The target is a VOC domain-containing protein: MIAKLQCTVIDCPDPVALAGFYAGILGWRVDADDPEWVWLISPEGRRFAFQAAPDHKPPRWPDPDHPQQFHLDFDVDTIEDVERAQREVIALGATFLHDSGGERSGFRVFSDPAGHPFCLCYGQS

The starting binder is a nanobody, numbered sequentially along its chain: ELQLVESGGGLVQAGGSLTVSCAASGRISDFDLMGWSRQAPGKERELVAGILKGGNTVYADTVKGRFTISRDNAKNTLYLQMNSLKPEDTAMYYCAATRFVSLSRPETYWGQGTQVTVSG

Backbone model:
């Protein structure tokens, strides 16, 4: 072991707003003492950070000339759960992009308010 | 095997309009993304416009506001309406149909292309 994983850092134009968006999804605690570096912390101590990046140019999925490099996958259990979760993330500020289809398992693609693609996945167990 | 046949290319004066079409041998509604890409001599192929199965569209910055992608699922036909054409739009225009095996694994079928030449 050379090092321990400290956290995942997400570049964005407004760390407070984006941390709030993901807190709405995960129910994790926001620490915004520094508005240019906002923590999102799970009950178990897992950490995301949201870092102010004024020159950030978001990906434009599915445009291969502006691809994502990393993305988040979130699990829900069933297709009924993903229908509810989709409505909820849109109400939080996500944009719906694509539905893979499938009754037992699949994924749906969204962009977050800063333009990062993420997936809601279902039937992964 | 899906076949895609483009038509409607040609010579047009700068500032003019042109519609290119793509006829598919199968159901285009079965694909996750239908799109147009272009390649000018000596340049790499670039995405021009795309339409996802659910209807969301994506455009290259260089064509936003001038080009409109649309489809007719009943006729299995994809369209690109090109307005306010510039000499820089001169290229071979390719129709494409894509399935995403996963978010990062596209499988793409390409047409043979139709030439658009903008003079003047």
């Amino acid at each position: 072991m050379i090092a321990k994983l400290q956290c995942t850092v997400i570049d964005c134009p407004d760390p407070v707003a984006l941390a709030g968006f993901y807190a709405g999804i995960l129910g994790w605690r926001v620490d915004a003492d520094d508005p240019e570096w906002v923590w999102l912390i799970s009950p178990e101590g897992r950490r995301f950070a949201f870092q102010a990046a004024p020159d950030h140019k978001p990906p434009r999925w599915p445009d291969p000339d502006h691809p994502q490099q990393f993305h988040l996958d979130f699990d829900v259990d069933t297709i009924e759960d993903v229908e509810r979760a989709q409505r909820e993330v849109i109400a939080l500020g996500a944009t719906f992009l694509h539905d893979s289809g499938g009754e037992r398992s699949g994924f749906r693609v969204f962009s977050d308010p800063a333009g990062h693609p993420f997936c809601l996945c279902y039937g992964q167990s | 095997e899906l076949q895609l046949v483009e038509s409607g290319g040609g010579l047009v004066q700068a500032g003019g309009s042109l519609t290119v079409s793509c006829a598919a041998s199968g159901r285009i509604s079965d694909f996750d993304l239908m799109g147009w890409s272009r390649q000018a001599p000596g340049k790499e192929r670039e995405l021009v416009a795309g339409i996802l199965k659910g209807g969301n569209t994506v455009y290259a910055d260089t064509v936003k506001g001038r080009f409109t992608i649309s489809r007719d699922n009943a006729k299995n036909t994809l369209y690109l309406q090109m307005n306010s054409l510039k000499p820089e739009d001169t290229a071979m225009y390719y129709c494409a149909a894509t399935r995403f095996v996963s978010l990062s694994r596209p499988e793409t079928y390409w047409g043979q292309g139709t030439q658009v030449t903008v003079s003047g």

All structures and binding outcomes here are computed predictions, untested by experiment.

Is Val58→Gln/Leu103→Ser in the starting binder favourable or unfavourable for binding?

Result: Strongly unfavourable, by prediction. In the starting design, Leu103 in CDR3 nestles against the target's Trp61, Gln68, His71, Val109 and Cys119, while Val58 in CDR2 only grazes target Arg60, Pro62 and Asp63. The edited binder cannot be placed reliably. A small, polar serine probably fills that largely nonpolar patch poorly, though Gln58 may share the blame. The starting design stays.

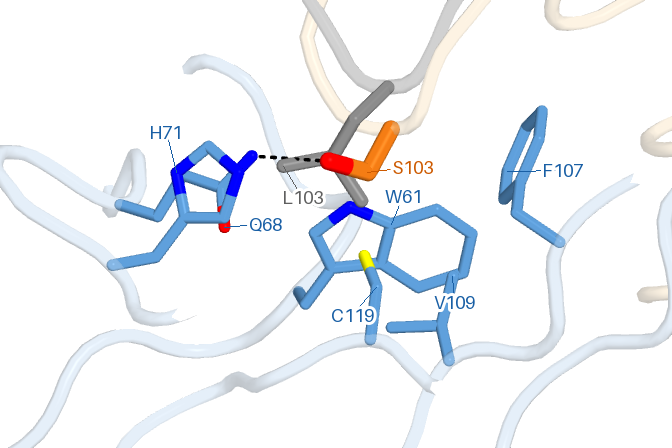
Leu103→Ser, with the old side chain in gray, the new one in orange, and target Trp61, Gln68, His71, Phe107, Val109 and Cys119 in blue. The close-ups each come from a single predicted structure, whose polar contacts are dashed; a bond that most other predictions lack is treated as absent in the text.

Would ordering Val58→Leu/Pro106→Ser give a better binder than the starting design?

Result: Yes, a better binder is predicted. Leucine reaches farther than valine and rests against target Pro62 and Asp63. Binder position 106, in CDR3, makes no lasting contact before or after. Elsewhere, the binder's Phe100 gains target His98 and its Leu103 gains target Pro117 and Phe118, while its Leu52 loses target Trp61. Closer packing at 58 is a plausible cause, but neither edit is tested alone. Both are carried forward.

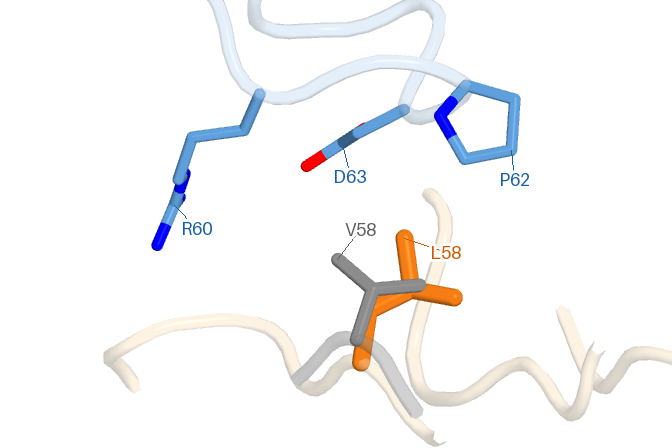
Val58→Leu beside target Arg60, Pro62 and Asp63.

What does Leu52→Ser/Phe100→Tyr do to the affinity of the best design so far?

Result: It sharply lowers predicted affinity. Beforehand, Leu52 in CDR2 lies against target Pro62, and Phe100 in CDR3 against target Trp61, Pro62 and His98. Afterwards, no convincing complex forms in the model. Shortening one side chain and adding a hydroxyl to each may spoil the nonpolar cover around that proline. Neither edit is kept.

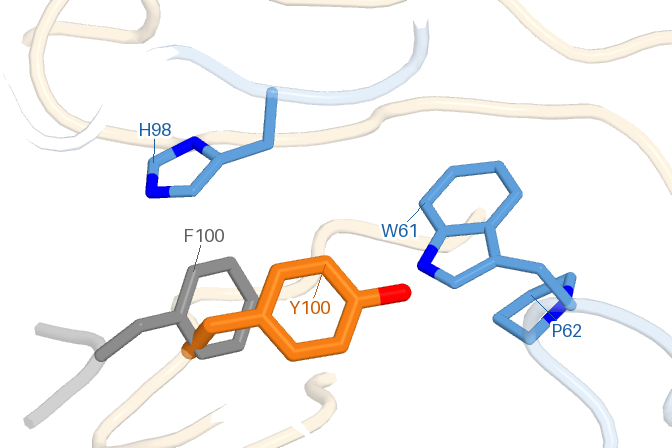
Phe100→Tyr beside target Trp61, Pro62 and His98.

How would Phe100→Tyr/Leu103→Ile change the binder's engagement with the target?

Result: It weakens modelled engagement. Tyr100 still meets target Trp61 and Pro62 but loses His98. Ile103 keeps leucine's backbone hydrogen bond to target Trp61 and its packing with Trp61, His71, Val109 and Cys119, but gives up Gln68, Pro117 and Phe118. Both edits look conservative, yet packing thins at each position, so either could be responsible. Both are dropped.

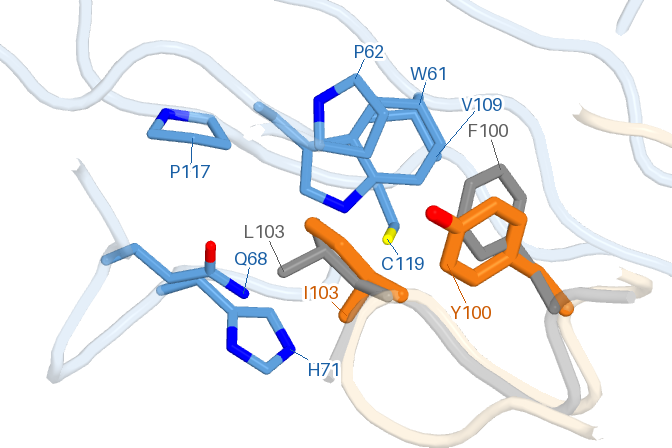
Phe100→Tyr/Leu103→Ile among target Trp61, Pro62, Gln68, His71, Val109, Pro117 and Cys119.

Is there any binding benefit from Leu58→Phe?

Result: None; it is a predicted liability. Phenylalanine touches target Pro62 and Asp63, as leucine does. However, the binder's framework Leu47 loses its backbone hydrogen bond to target Asp65, and its Leu103 loses target Phe118. The bulkier ring may nudge the binder out of its seat without finding a new partner. Leu58 stays.

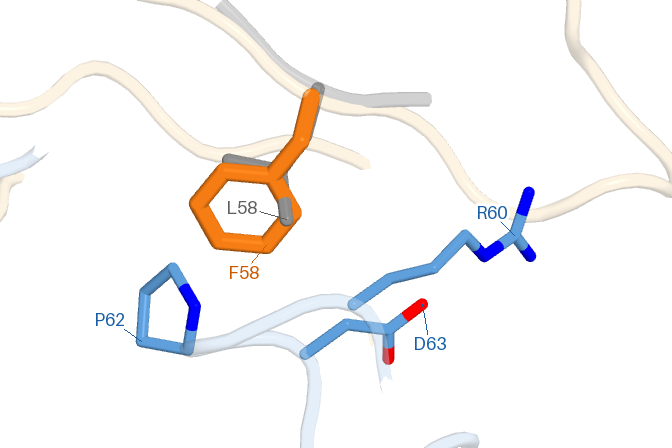
Leu58→Phe beside target Arg60, Pro62 and Asp63.

Is Ser102→Ile/Leu103→Asp favourable or unfavourable for binding?

Result: It is predicted to be highly unfavourable. Ser102 in CDR3 merely brushes target Phe107, whereas Leu103 fits against a broad patch that includes target Trp61, Val109 and Phe118. With the edits, no dependable binding arrangement emerges. Burying aspartate's charge against those groups is probably costly, although Ile102 may contribute. The pair is discarded.

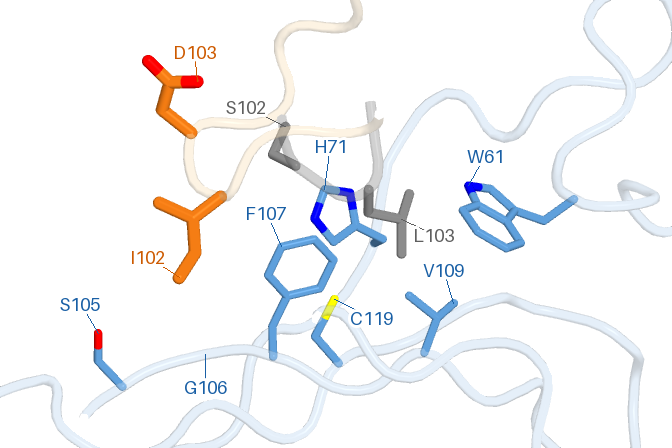
Ser102→Ile/Leu103→Asp laid onto the earlier design's pose, near target Trp61, His71, Phe107, Val109 and Cys119.

Would Asp32→Thr give a better binder than the best design so far?

Result: No, a much worse binder is predicted. Asp32 in CDR1 leans on target His98. Threonine keeps that contact, adds a hydrogen bond to it and reaches target Trp61, while the binder's Phe100 loses its own contact with that histidine. These changes do not readily explain so large a drop; aspartate's negative charge may matter. Asp32 is retained.

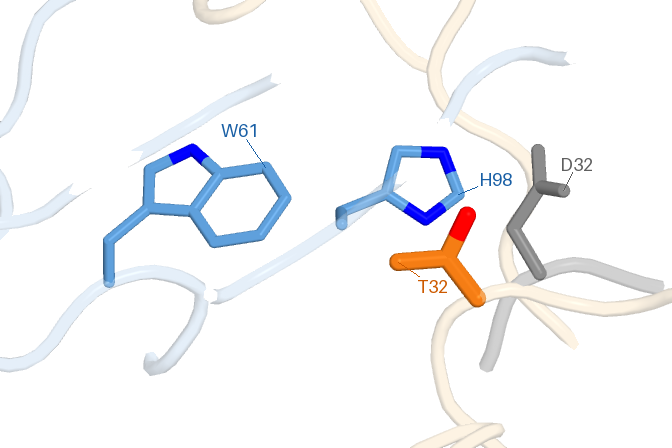
Asp32→Thr beside target Trp61 and His98.

What does Leu103→Tyr/Ser104→Thr do to the binder's affinity?

Result: It greatly lowers expected affinity. Before the edits, Leu103 fills the patch around target Trp61, His71 and Val109, and its CDR3 neighbour Ser104 hydrogen-bonds to target Gln68. After them, the binder's placement is uncertain. Tyrosine may be too large for the space, and threonine's extra methyl may disturb the hydrogen bond. Neither is adopted.

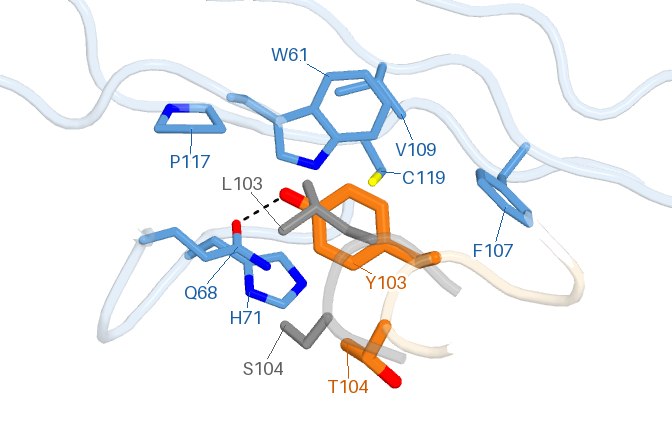
Leu103→Tyr/Ser104→Thr among target Trp61, Gln68, His71, Phe107, Val109, Pro117 and Cys119.

How would Leu33→Phe change engagement with the target?

Result: It strengthens predicted engagement. This CDR1 position sits against target Pro62 both before and after, and the binder's Leu52 now also reaches target Leu97. Aromatic faces often pair well with proline rings, so phenylalanine probably improves an existing contact. Phe33 joins Leu58 and Ser106 in the best design so far.

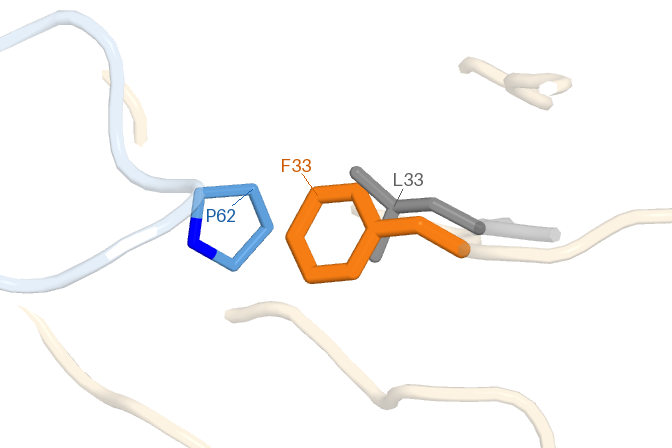
Leu33→Phe beside target Pro62.

Does Ser102→Glu/Leu103→Phe bring any binding benefit?

Result: None; it is a severe liability in the model. Neither new side chain holds a contact, so all of Leu103's packing disappears, and the binder shifts. Its Phe33 picks up target Pro64, and its Ser37 and Arg45 meet target Asp65. Meanwhile its Leu52 leaves target Leu97, and its Asn56 and Tyr59 lose hydrogen bonds to target Phe96 and Arg60. The ring may not fit where leucine does, though the glutamate could also contribute. Both edits are dropped.

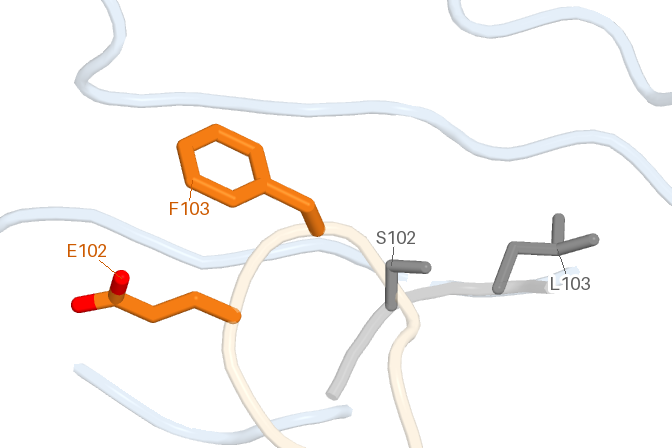
Ser102→Glu/Leu103→Phe with the old binder laid onto the new pose and no target residue near enough to draw.

Is Asp32→Asn/Leu58→Arg favourable or unfavourable for binding?

Result: Very unfavourable, as computed. Asp32 ordinarily touches target His98, and Leu58 target Asp63, but this design finds no trustworthy position on the target. Asparagine removes a negative charge, while arginine puts a long, positive side chain near target Arg60 as well as Asp63. Either could upset the fit, and neither is kept.

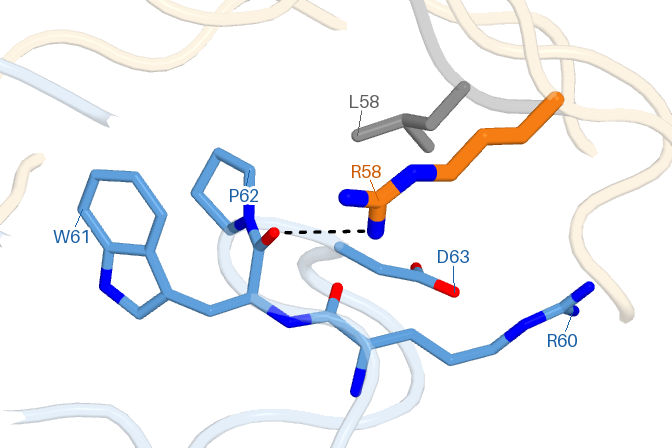
Leu58→Arg beside target Arg60, Trp61, Pro62 and Asp63.

Would ordering Phe100→Tyr/Ser104→Met give a better binder?

Result: No, the prediction is a far worse binder. Phe100's packing with target Trp61, Pro62 and His98 and Ser104's hydrogen bond to target Gln68 give way to a complex too uncertain to read. Methionine lacks serine's hydroxyl, and tyrosine adds one at a closely packed spot. Every design with Tyr100 fares worse, but always alongside another edit, so its share is unclear. The best design so far stands.

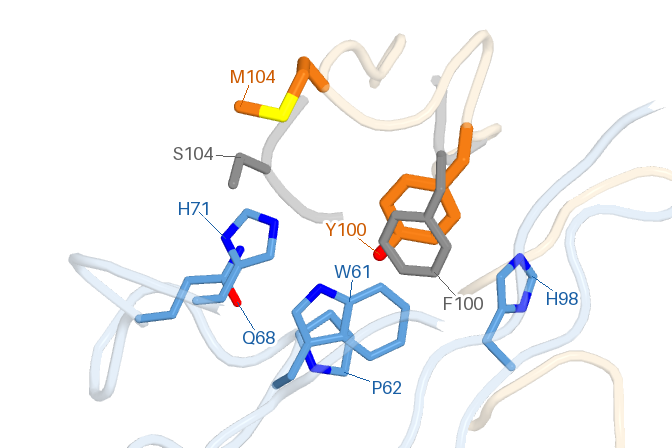
Phe100→Tyr/Ser104→Met among target Trp61, Pro62, Gln68, His71 and His98.

What does Leu58→Ile/Ser102→Ile do to affinity for the target?

Result: It lowers computed affinity steeply. Leu58 rests on target Asp63 and Ser102 skims target Phe107; with the isoleucines, no reliable complex is found. Isoleucine branches next to the backbone, like the original valine, which may suit position 58 poorly. At 102 it may crowd CDR3. These effects cannot be separated, and both edits are set aside.

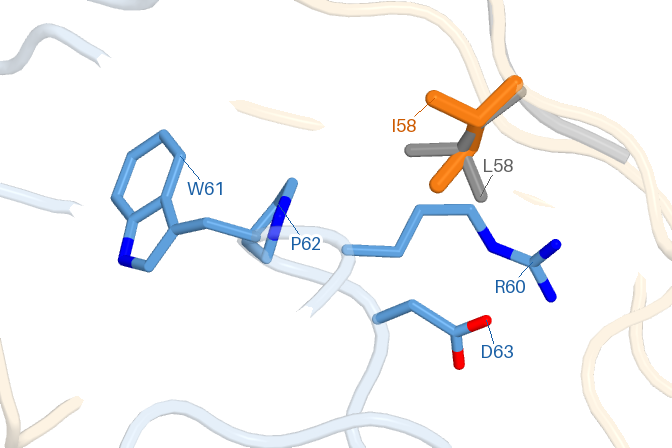
Leu58→Ile beside target Arg60, Trp61, Pro62 and Asp63.

How would Phe100→Met change the binder's engagement?

Result: It drastically weakens predicted engagement. Phenylalanine spans target Trp61, Pro62 and His98, and replacing it is enough to leave the binder without a credible docking position. Methionine is also nonpolar, so hydrophobicity alone seems insufficient: these ring-bearing target residues probably favour a flat, rigid partner. Phe100 stays.

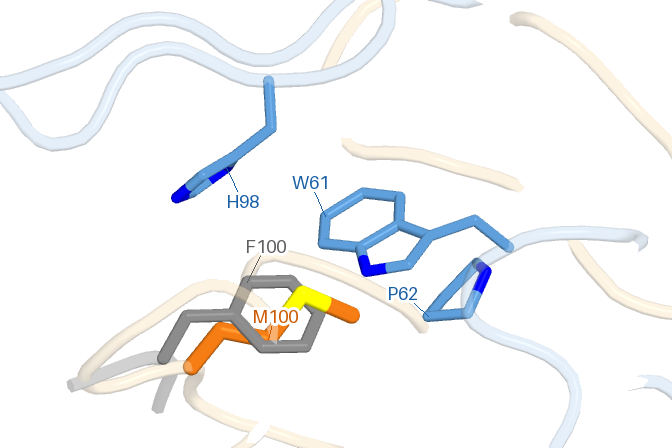
Phe100→Met beside target Trp61, Pro62 and His98.

Is any binding benefit expected from Phe33→Arg?

Result: None; it is a major predicted liability. Arginine trades packing against target Pro62 for a hydrogen bond to that residue's backbone. The binder's Leu47 also loses its contact with target Asp63 and its backbone hydrogen bond to Asp65, and binder Leu52 parts from target Leu97. The new polar bond apparently cannot replace the nonpolar cover that leucine or phenylalanine provides. Phe33 is retained.

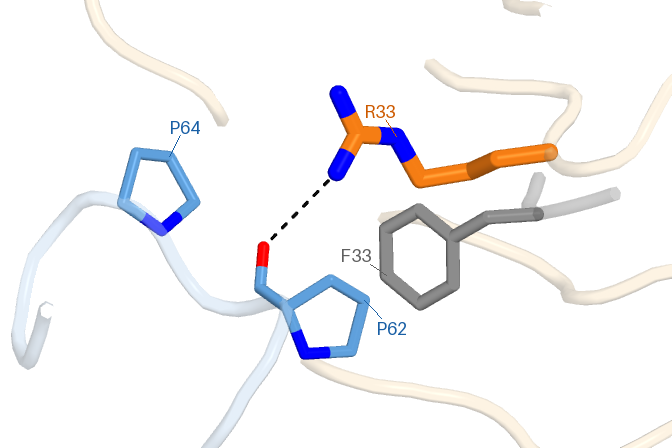
Phe33→Arg beside target Pro62 and Pro64.

Is Leu52→Ile/Leu103→Ile favourable or unfavourable for binding?

Result: Unfavourable, according to the prediction. Ile52 keeps target Pro62 but loses Leu97. Ile103 adds a backbone hydrogen bond to target Gln68, yet no longer packs against Gln68 or Phe118. Leucine and isoleucine are isomers, so shape is the likely issue, at either position or both. The two leucines stay.

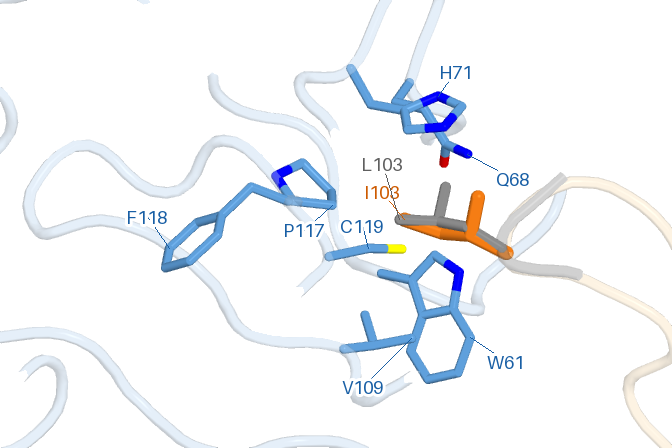
Leu103→Ile among target Trp61, Gln68, His71, Val109, Pro117, Phe118 and Cys119.

Would Asp32→Arg/Phe33→Asp give a better binder than the best design so far?

Result: No, a far worse binder is expected. The original CDR1 pair lies against target His98 and Pro62, and the edited binder has no well-defined place on the target. Reversing the charge at 32 and offering the proline a carboxylate in place of a ring could each do harm, in line with the single edits at these positions. Neither is carried forward.

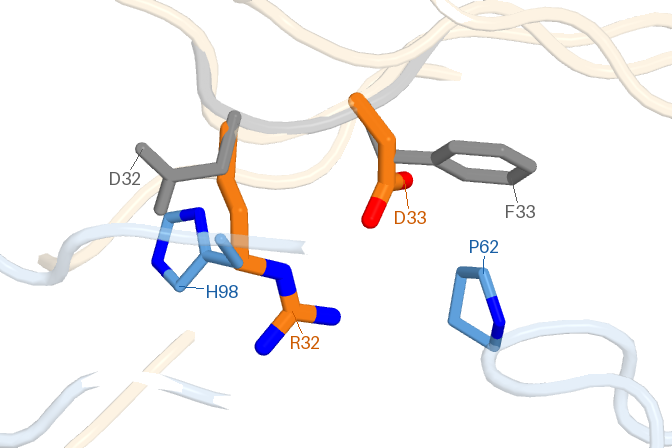
Asp32→Arg/Phe33→Asp laid onto the earlier design's pose, beside target Pro62 and His98.

What does Leu52→Asp do to the binder's affinity?

Result: It lowers predicted affinity. Leucine bridges target Pro62 and Leu97, whereas aspartate only just reaches Leu97. The binder also loses the hydrogen bond from its Asn56 to the backbone of target Phe96, and its Tyr59 backbone hydrogen bond to target Arg60. A short, charged side chain at this nonpolar spot probably loosens CDR2 more widely. Leu52 stays.

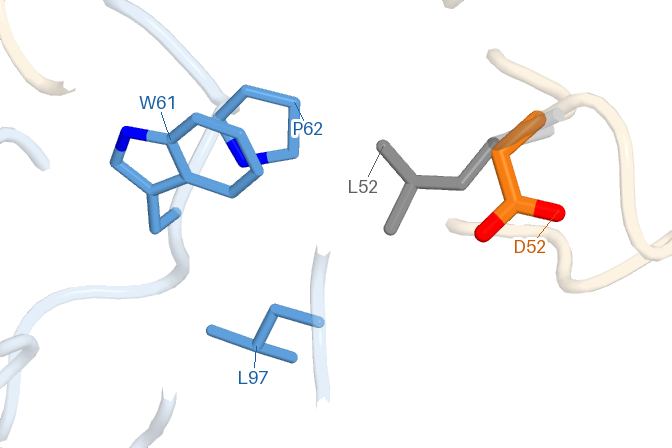
Leu52→Asp beside target Trp61, Pro62 and Leu97.

The best design overall carries Leu33→Phe/Val58→Leu/Pro106→Ser: ELQLVESGGGLVQAGGSLTVSCAASGRISDFDFMGWSRQAPGKERELVAGILKGGNTLYADTVKGRFTISRDNAKNTLYLQMNSLKPEDTAMYYCAATRFVSLSRSETYWGQGTQVTVSG

It is predicted to bind far better than the starting nanobody, with moderate confidence in the modelled interface.

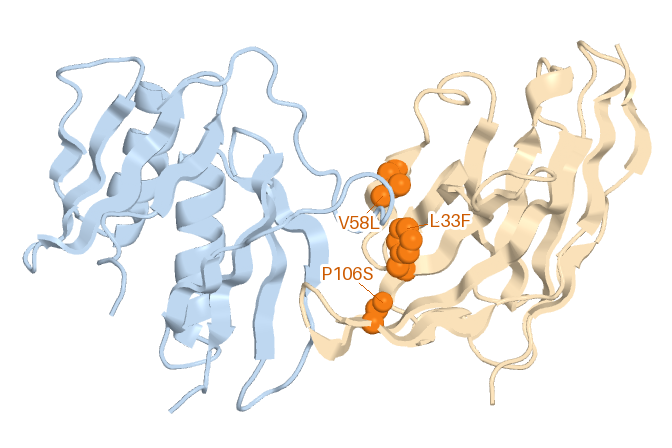
The whole final complex, with the target in pale blue, the binder in pale orange and the Leu33→Phe/Val58→Leu/Pro106→Ser side chains as orange spheres.

Against this target, the predictions favour closely fitted nonpolar side chains around its Arg60 to Asp65 loop and the neighbouring strands. In the binder's CDR3, they favour phenylalanine at 100, against target Trp61, Pro62 and His98, and leucine at 103, in the patch lined by target Trp61, His71, Val109 and Pro117 to Cys119. Every design replacing Leu103 fares worse, though each carries a second edit. In CDR1 and CDR2, they favour phenylalanine at 33 over target Pro62, leucine at 52 between target Pro62 and Leu97, and leucine at 58 against target Asp63, whose gain is not separated from that of binder Ser106.

Among the binder's polar residues, aspartate is preferred at 32, beside target His98. The best design also keeps hydrogen bonds from its Leu47, Asn56, Tyr59 and Ser104, and a salt bridge from its Asp61 to target Arg60. The predictions argue against charge at binder positions 33 and 52, a bulky ring at 58, losing the ring at 100 and, less directly, changing the size, branching or polarity of Leu103. They give no support to trading fitted packing for an extra hydrogen bond.